Side-chain substitutions in a minibinder against a GIY-YIG nuclease

The starting design is a helical minibinder of 64 residues, modelled with its second and third helices lying against a largely helical patch on a GIY-YIG nuclease family protein from Eggerthellaceae. All structures and binding effects described here are computational predictions, not laboratory measurements.

The target: MQAPGSDSSSFFLYVLECADGTWYTGYTVDVDERVRAHNAGAGAKYTRSRRPVRLLVQATFATKHEAMSAEYRFKRLSRRQKERLVRRAAREPFEHVLRAIMPSAPARADKDEAPSAEDAEGGAVA

The starting binder: MSDAELEAELGIALAALRRNLRNPRRFQRVLNRYVRLYDQVKSPAIRARQSRRYHEVNDNVGPR

This is the structural model for those sequences.
Amino acid sequence: MQAPGSDSSSFFLYVLECADGTWYTGYTVDVDERVRAHNAGAGAKYTRSRRPVRLLVQATFATKHEAMSAEYRFKRLSRRQKERLVRRAAREPFEHVLRAIMPSAPARADKDEAPSAEDAEGGAVA
Amino acid sequence: MSDAELEAELGIALAALRRNLRNPRRFQRVLNRYVRLYDQVKSPAIRARQSRRYHEVNDNVGPR
């Protein structure tokens, strides 16, 4: 249950390890539900043939735009770079680790905040 | 703006996201517009379809 249209204060980037050892990065408002959907074959095309998947890490953001931006940037890192960042998550929150790949300075031209109106959608959807 | 008009605008935004997959600044600017439009959609069916379309644009990139 997430209330539809409620002010969800949390949006997530998550990283899965697939059965073949590859990684999948997604965005969701409910990580547990999204992982269950991936393992039920209702997640993404990529993970459907690579089940079971397991959650490696997740990062929490206050806005949808931030979570989706982080997803975009993290996906494009090399596997080696992804591994380095995920290893740091053992010692600090992953959202803090991800600041290294985000645009610098929060007071930039990204002053447009994404409104929070997301329901309990899972996976790589907004 | 009606849900039909919002869906049309979301389609334009998705096409722009696809064109800018390799340009982080432009991608992020268009993403902000996509999110603002998406959050105005009331129809659950339209929200679900547009969310899937976004996933398809962004899911085919990057090393695994």
């Amino acid at each position: 249950m997430q209330a539809p249209g409620s002010d969800s204060s949390s949006f997530f980037l998550y990283v899965l390890e697939c059965a073949d050892g590859t990684w999948y990065t997604g965005y969701t408002v409910d990580v547990d539900e999204r992982v269950r959907a991936h393992n039920a074959g209702a997640g993404a095309k990529y993970t459907r043939s690579r089940r079971p998947v397991r959650l490696l890490v997740q990062a929490t953001f206050a806005t949808k735009h931030e979570a989706m931006s982080a997803e975009y940037r993290f996906k494009r890192l090399s596997r080696r770079q992804k591994e380095r960042l995920v290893r740091r998550a053992a010692r600090e929150p992953f959202e803090h680790v991800l600041r290294a790949i985000m645009p610098s300075a929060p007071a930039r031209a990204d002053k447009d905040e994404a409104p929070s109106a997301e329901d309990a959608e899972g996976g790589a959807v907004a | 703006m009606s849900d039909a008009e919002l869906e049309a605008e979301l389609g334009i935004a998705l096409a722009a996201l696809r064109r800018n997959l390799r340009n982080p600044r432009r991608f992020q600017r268009v993403l902000n517009r996509y999110v603002r439009l998406y959050d105005q959609v009331k129809s659950p069916a339209i929200r679900a379809r547009q969310s899937r379309r976004y996933h398809e644009v962004n899911d085919n990139v990057g090393p695994r």

From binder helix 2, P24 and F27 rest on target Y72, L31 covers target H65, M68 and S69, and V35 and D39 meet target K64. Helix 3 and the tail reach target Y24, E71, K75 and R76. Each step alters the binder and is compared with the running best, initially this design.

We begin with V35A, at the valine lying against target K64. The variant ranks worse and is set aside. Alanine makes no lasting contact, the binder shifts, and its D59 stops packing against target Y24. A methyl group is probably too small to fill this space.

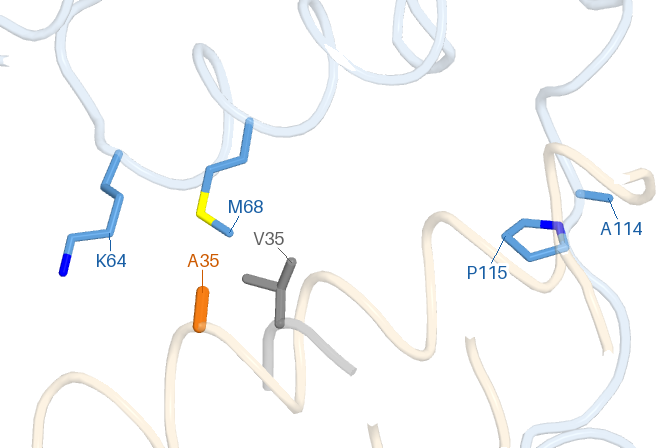
V35A near target K64 and M68, with the old side chain gray, the new one orange and target residues blue. The close-ups each come from a single predicted structure, whose polar contacts are dashed; the discussion ignores those that don't recur across predictions.

D39M replaces the helix 2 aspartate that forms a salt bridge with target K64. The predicted effect is strongly negative, and aspartate stays. The variant cannot be placed reliably on the target, so there are no contacts to explain the loss.

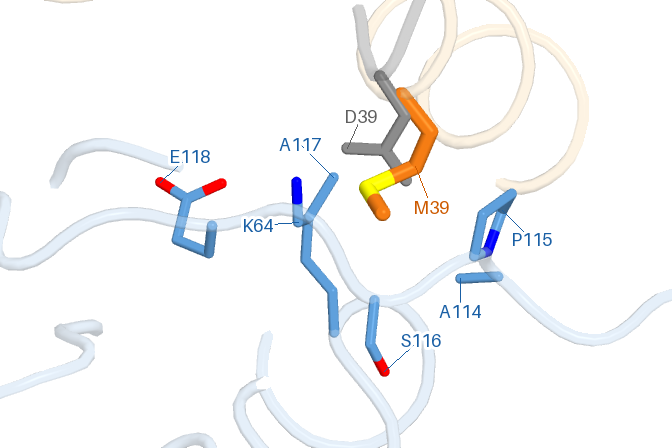
D39M overlaid on the earlier pose, near target K64 and A114 to E118.

In helix 3, N58M changes an asparagine that hydrogen bonds to target E71 and R76. This is computed to be favorable and is carried forward. Methionine lies against target E71, Y72 and K75, keeping a backbone hydrogen bond to K75, and in the shifted pose binder Y54 bonds to E71. A flexible nonpolar chain may suit the ring and carbon stems of these target residues.

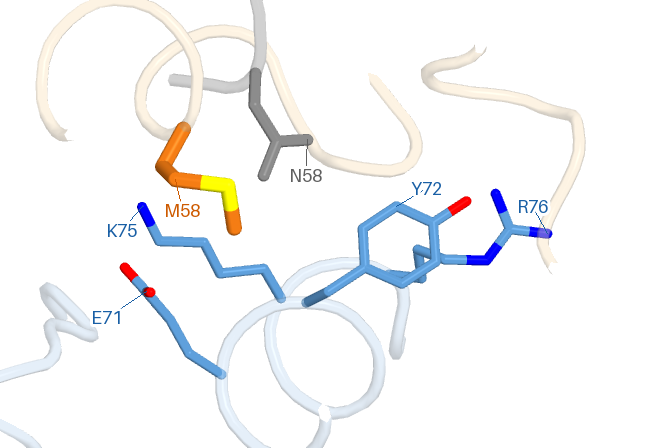
N58M among target E71, Y72, K75 and R76.

V61L lengthens a tail residue resting on target Y72 and K75. It is predicted to be neutral, so valine remains. Leucine has the same partners, and as the pose moves, contacts elsewhere are both gained and lost.

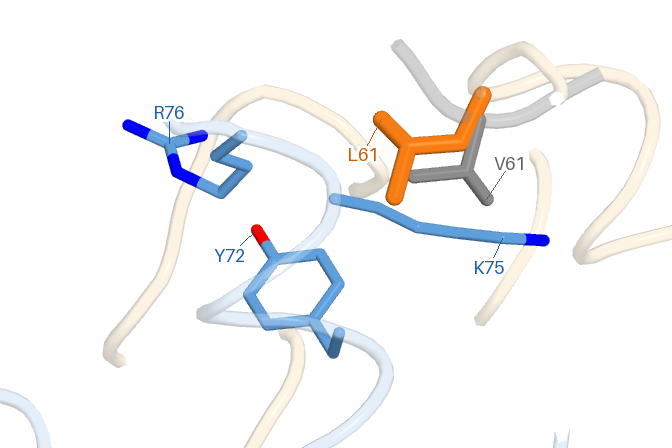
V61L beside target Y72, K75 and R76.

The next step combines D39H, M58R and P63E. The aspartate pairs with target K64, the methionine contacts target E71, Y72 and K75, and the proline lies on target R76. The combination ranks far worse and is dropped. No dependable pose emerges, and the blame cannot be assigned to one substitution.

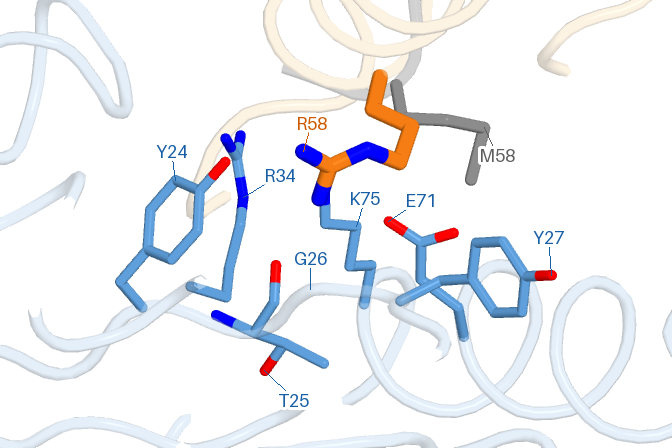
M58R overlaid on the earlier pose, near target Y24, Y27, E71 and K75.

V35Q puts an amide in place of the valine, which now touches target K64 and H65. It is predicted to destabilize the complex greatly, and valine is retained. Glutamine hydrogen bonds to target H65 and also reaches M68, but binder L31 loses target S69. Together with the alanine result, this suggests a site fitted to a compact, branched nonpolar group, where extra contacts cannot rescue a poor fit.

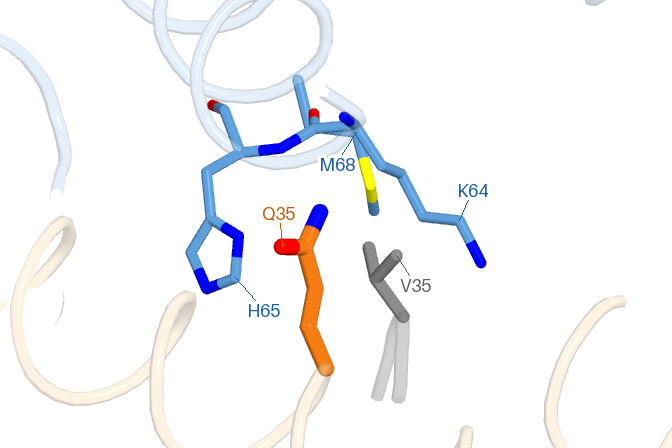
V35Q with target K64, H65 and M68.

N20V alters a helix 1 asparagine that only grazes target Y72. The predicted effect is positive, and V20 joins the running best. Valine is just as peripheral, so the contacts do not explain the gain.

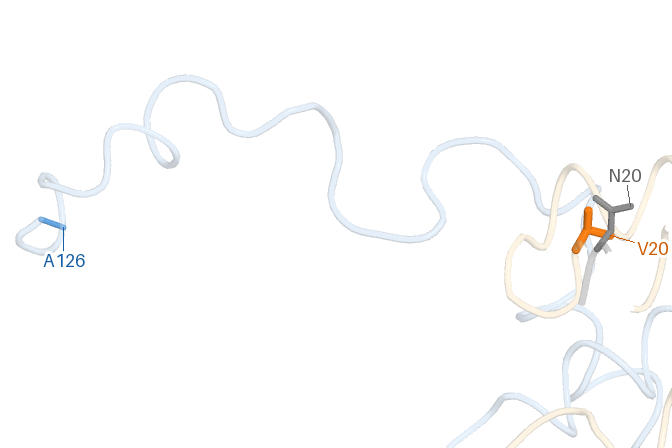
N20V, shown with target A126.

R22N, Q28N and D39E come together. The arginine skirts target Y72 and R76, the glutamine hydrogen bonds to target H65, S69 and R73, and the aspartate pairs with target K64. The set ranks about the same and is not adopted. N22 stays marginal, N28 bonds only to target H65, and E39 loses the salt bridge. Those lost links may be worth little, or the effects may offset one another.

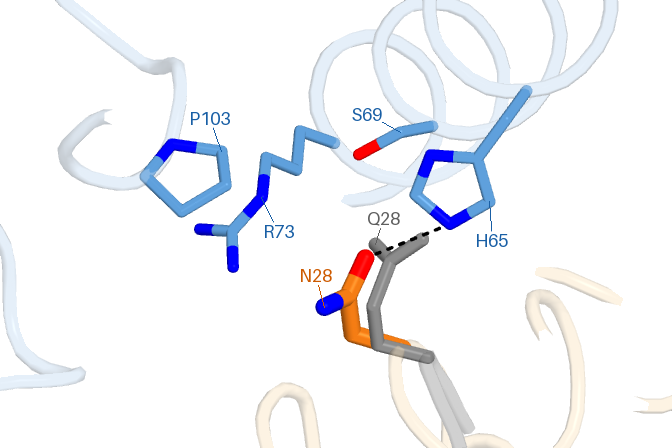
Q28N with target H65, S69, R73 and P103.

V61L returns with V20 now in place, again replacing the valine on target Y72 and K75. Here it is computed to be unfavorable and is discarded. Leucine keeps both partners, but the binder moves and its P63 comes off target R76. The extra bulk seems to add nothing and may unsettle the tail.

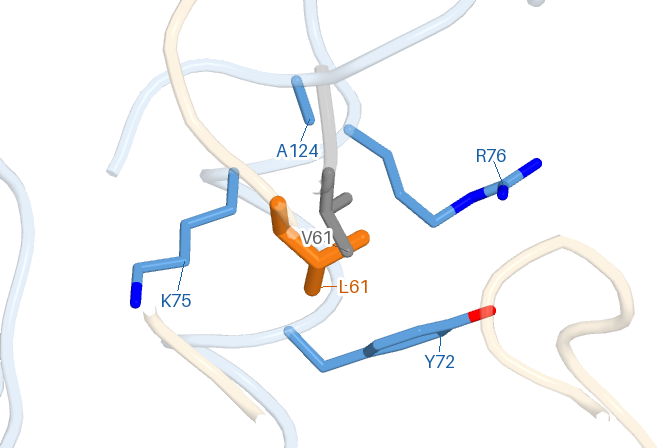
V61L with target Y72, K75, R76 and A124.

Q28E adds a negative charge where glutamine bonds to target H65, S69 and R73. It is predicted to stabilize the complex and is kept. Glutamate preserves the hydrogen bonds to target H65 and S69, touches P103 and forms a salt bridge with R73. The likely advantage is a complementary charge with the same reach.

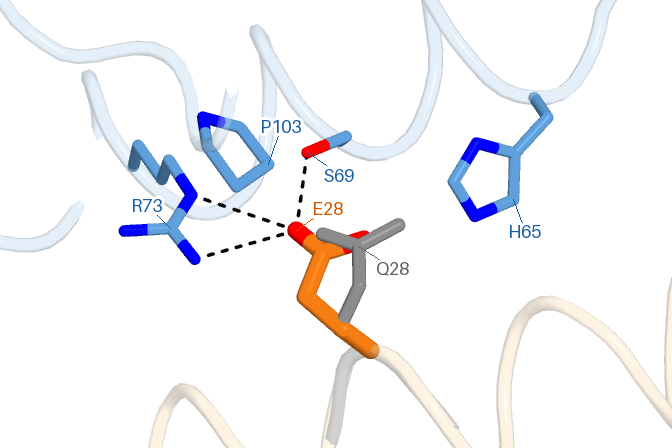
Q28E near target H65, S69, R73 and P103, with the old binder overlaid on the new pose.

N32S shortens a helix 2 residue that brushes target H65. The substitution is predicted to be neutral and is left out. Serine does hydrogen bond to that histidine, but at the rim such a bond may merely replace one with water.

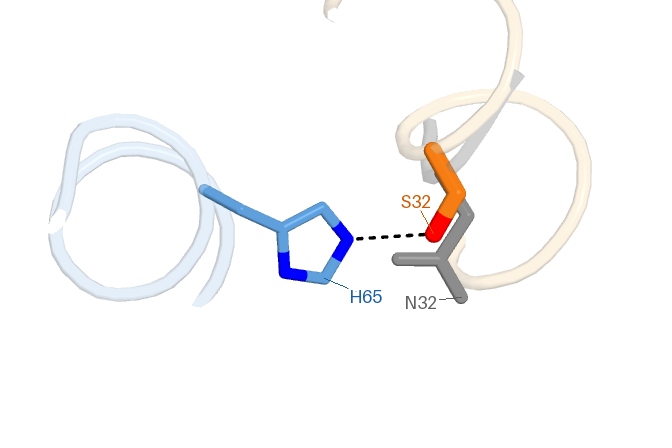
N32S beside target H65.

Now we take N32A, Y34F and S51M. The asparagine and tyrosine lightly touch target H65 and M68 respectively, while the serine in helix 3 has no consistent partner. The trio is predicted to be beneficial, and all three are carried forward. A32 and F34 remain at the fringe, whereas M51 settles against target Y27 and M68. That added nonpolar packing is a plausible cause, though no variant tests it alone.

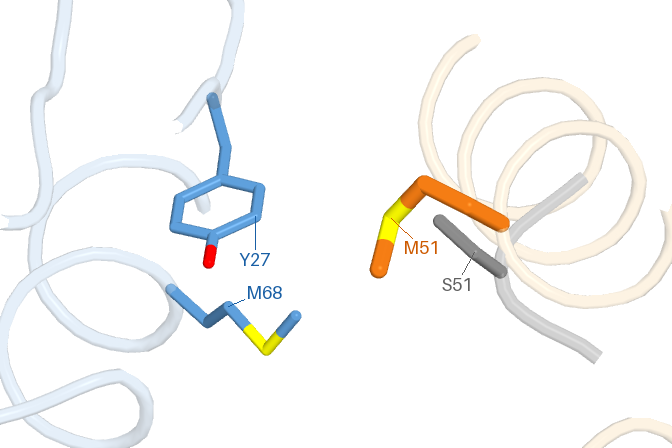
S51M with target Y27 and M68.

D39S removes the carboxylate paired with target K64. It ranks level with the running best, which keeps aspartate. The pose shifts and serine finds no regular partner. The salt bridge thus looks dispensable here, and its loss alone is unlikely to explain the earlier methionine result.

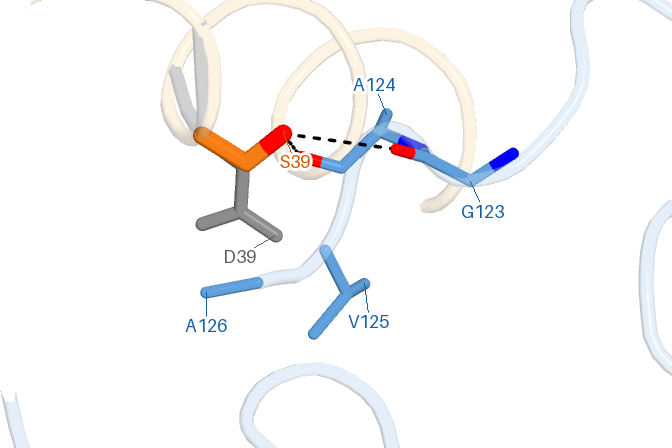
D39S with target G123 to A126, the old binder overlaid on the new pose.

E28I, Y54F and D59L each remove a polar group. The glutamate engages target H65, S69 and R73, the tyrosine lies on target M68 and bonds to E71, and the aspartate links to target Y24 and K75. The step is predicted to be deleterious and is rejected. In a shifted pose, I28 still meets target H65 and S69 and F54 keeps target M68, but L59 hardly reaches its neighbours. The lost salt bridges and hydrogen bonds probably matter, in unknown shares.

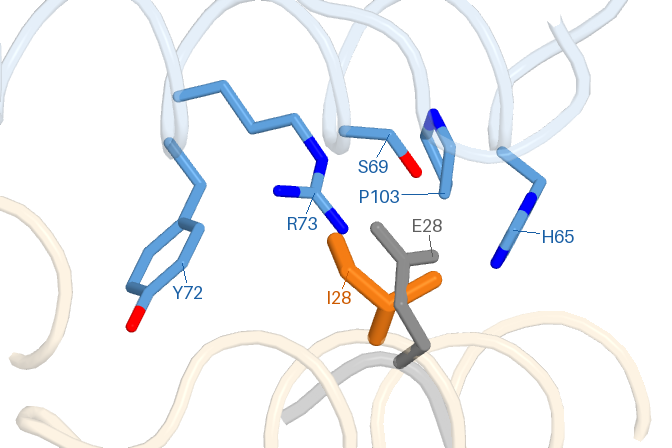
E28I among target H65, S69, Y72 and R73.

L31N puts a polar residue where leucine spans target H65, M68 and S69. The predicted effect is neutral, and leucine stays. Asparagine retains only H65, and binder E28 and Y54 lose their bonds to target H65 and E71. A new backbone hydrogen bond between binder R64 and target R76 may compensate.

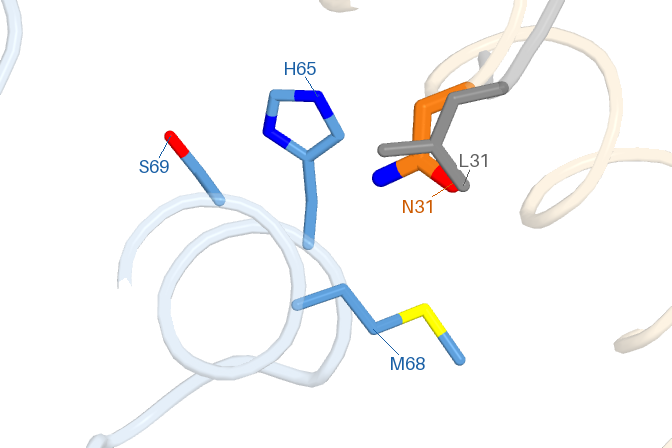
L31N with target H65, M68 and S69.

G62A, P63N and R64Y rewrite the tail. The glycine skims target K75, R76 and V125, the proline rests on target L77 and V125, and the arginine lies against the like-charged target R76. The variant ranks about the same and is not taken up. With the pose shifted, A62 grazes target K75, N63 meets target R76 and L77, and Y64 has no stable contact. This end appears tolerant of change.

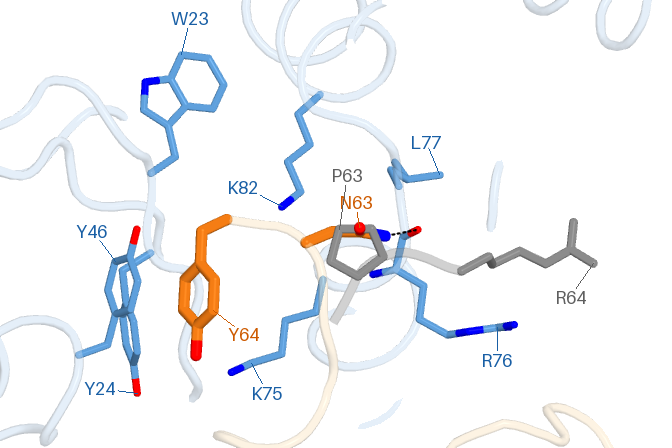
P63N and R64Y near target K75, R76 and L77, with the old binder overlaid on the new pose.

P24W replaces the helix 2 proline lying on target Y72 and R76. It is computed to be unfavorable, so proline remains. Tryptophan keeps target Y72 but trades R76 for R73. The small, rigid proline ring probably fits the beginning of this helix better.

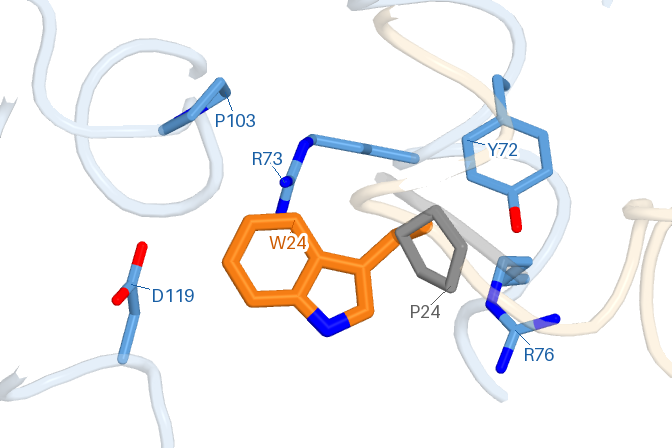
P24W with target Y72, R73 and R76.

The best design overall carries N20V, Q28E, N32A, Y34F, S51M and N58M. It ranks far better than the start, and its interface is predicted with confidence.

Its sequence: MSDAELEAELGIALAALRRVLRNPRRFERVLARFVRLYDQVKSPAIRARQMRRYHEVMDNVGPR

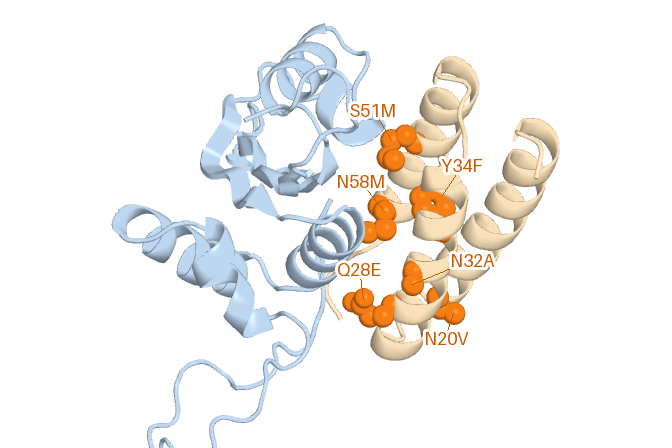
The final complex, with the target pale blue, the binder pale orange and side chains that differ from the start as orange spheres.

So what does this target want? The predictions favor nonpolar packing around target M68 and Y72, bordered by acidic groups facing target R73 and K75. On the binder, the clearest preferences are methionine at 58, glutamate at 28, and compact side chains at P24, V35 and V61. V20 helps for no evident reason, while M51 with A32 and F34, and the polar groups of Y54 and D59, are supported only by combined steps.

The predictions argue against shrinking V35 or making it long and polar, adding bulk at 24 or 61, placing methionine at 39, and stripping the polar groups from 28, 54 and 59 together. They tolerate serine at 39, asparagine at 31 and changes at the tip of the tail, and they do not reward a new hydrogen bond simply for being there.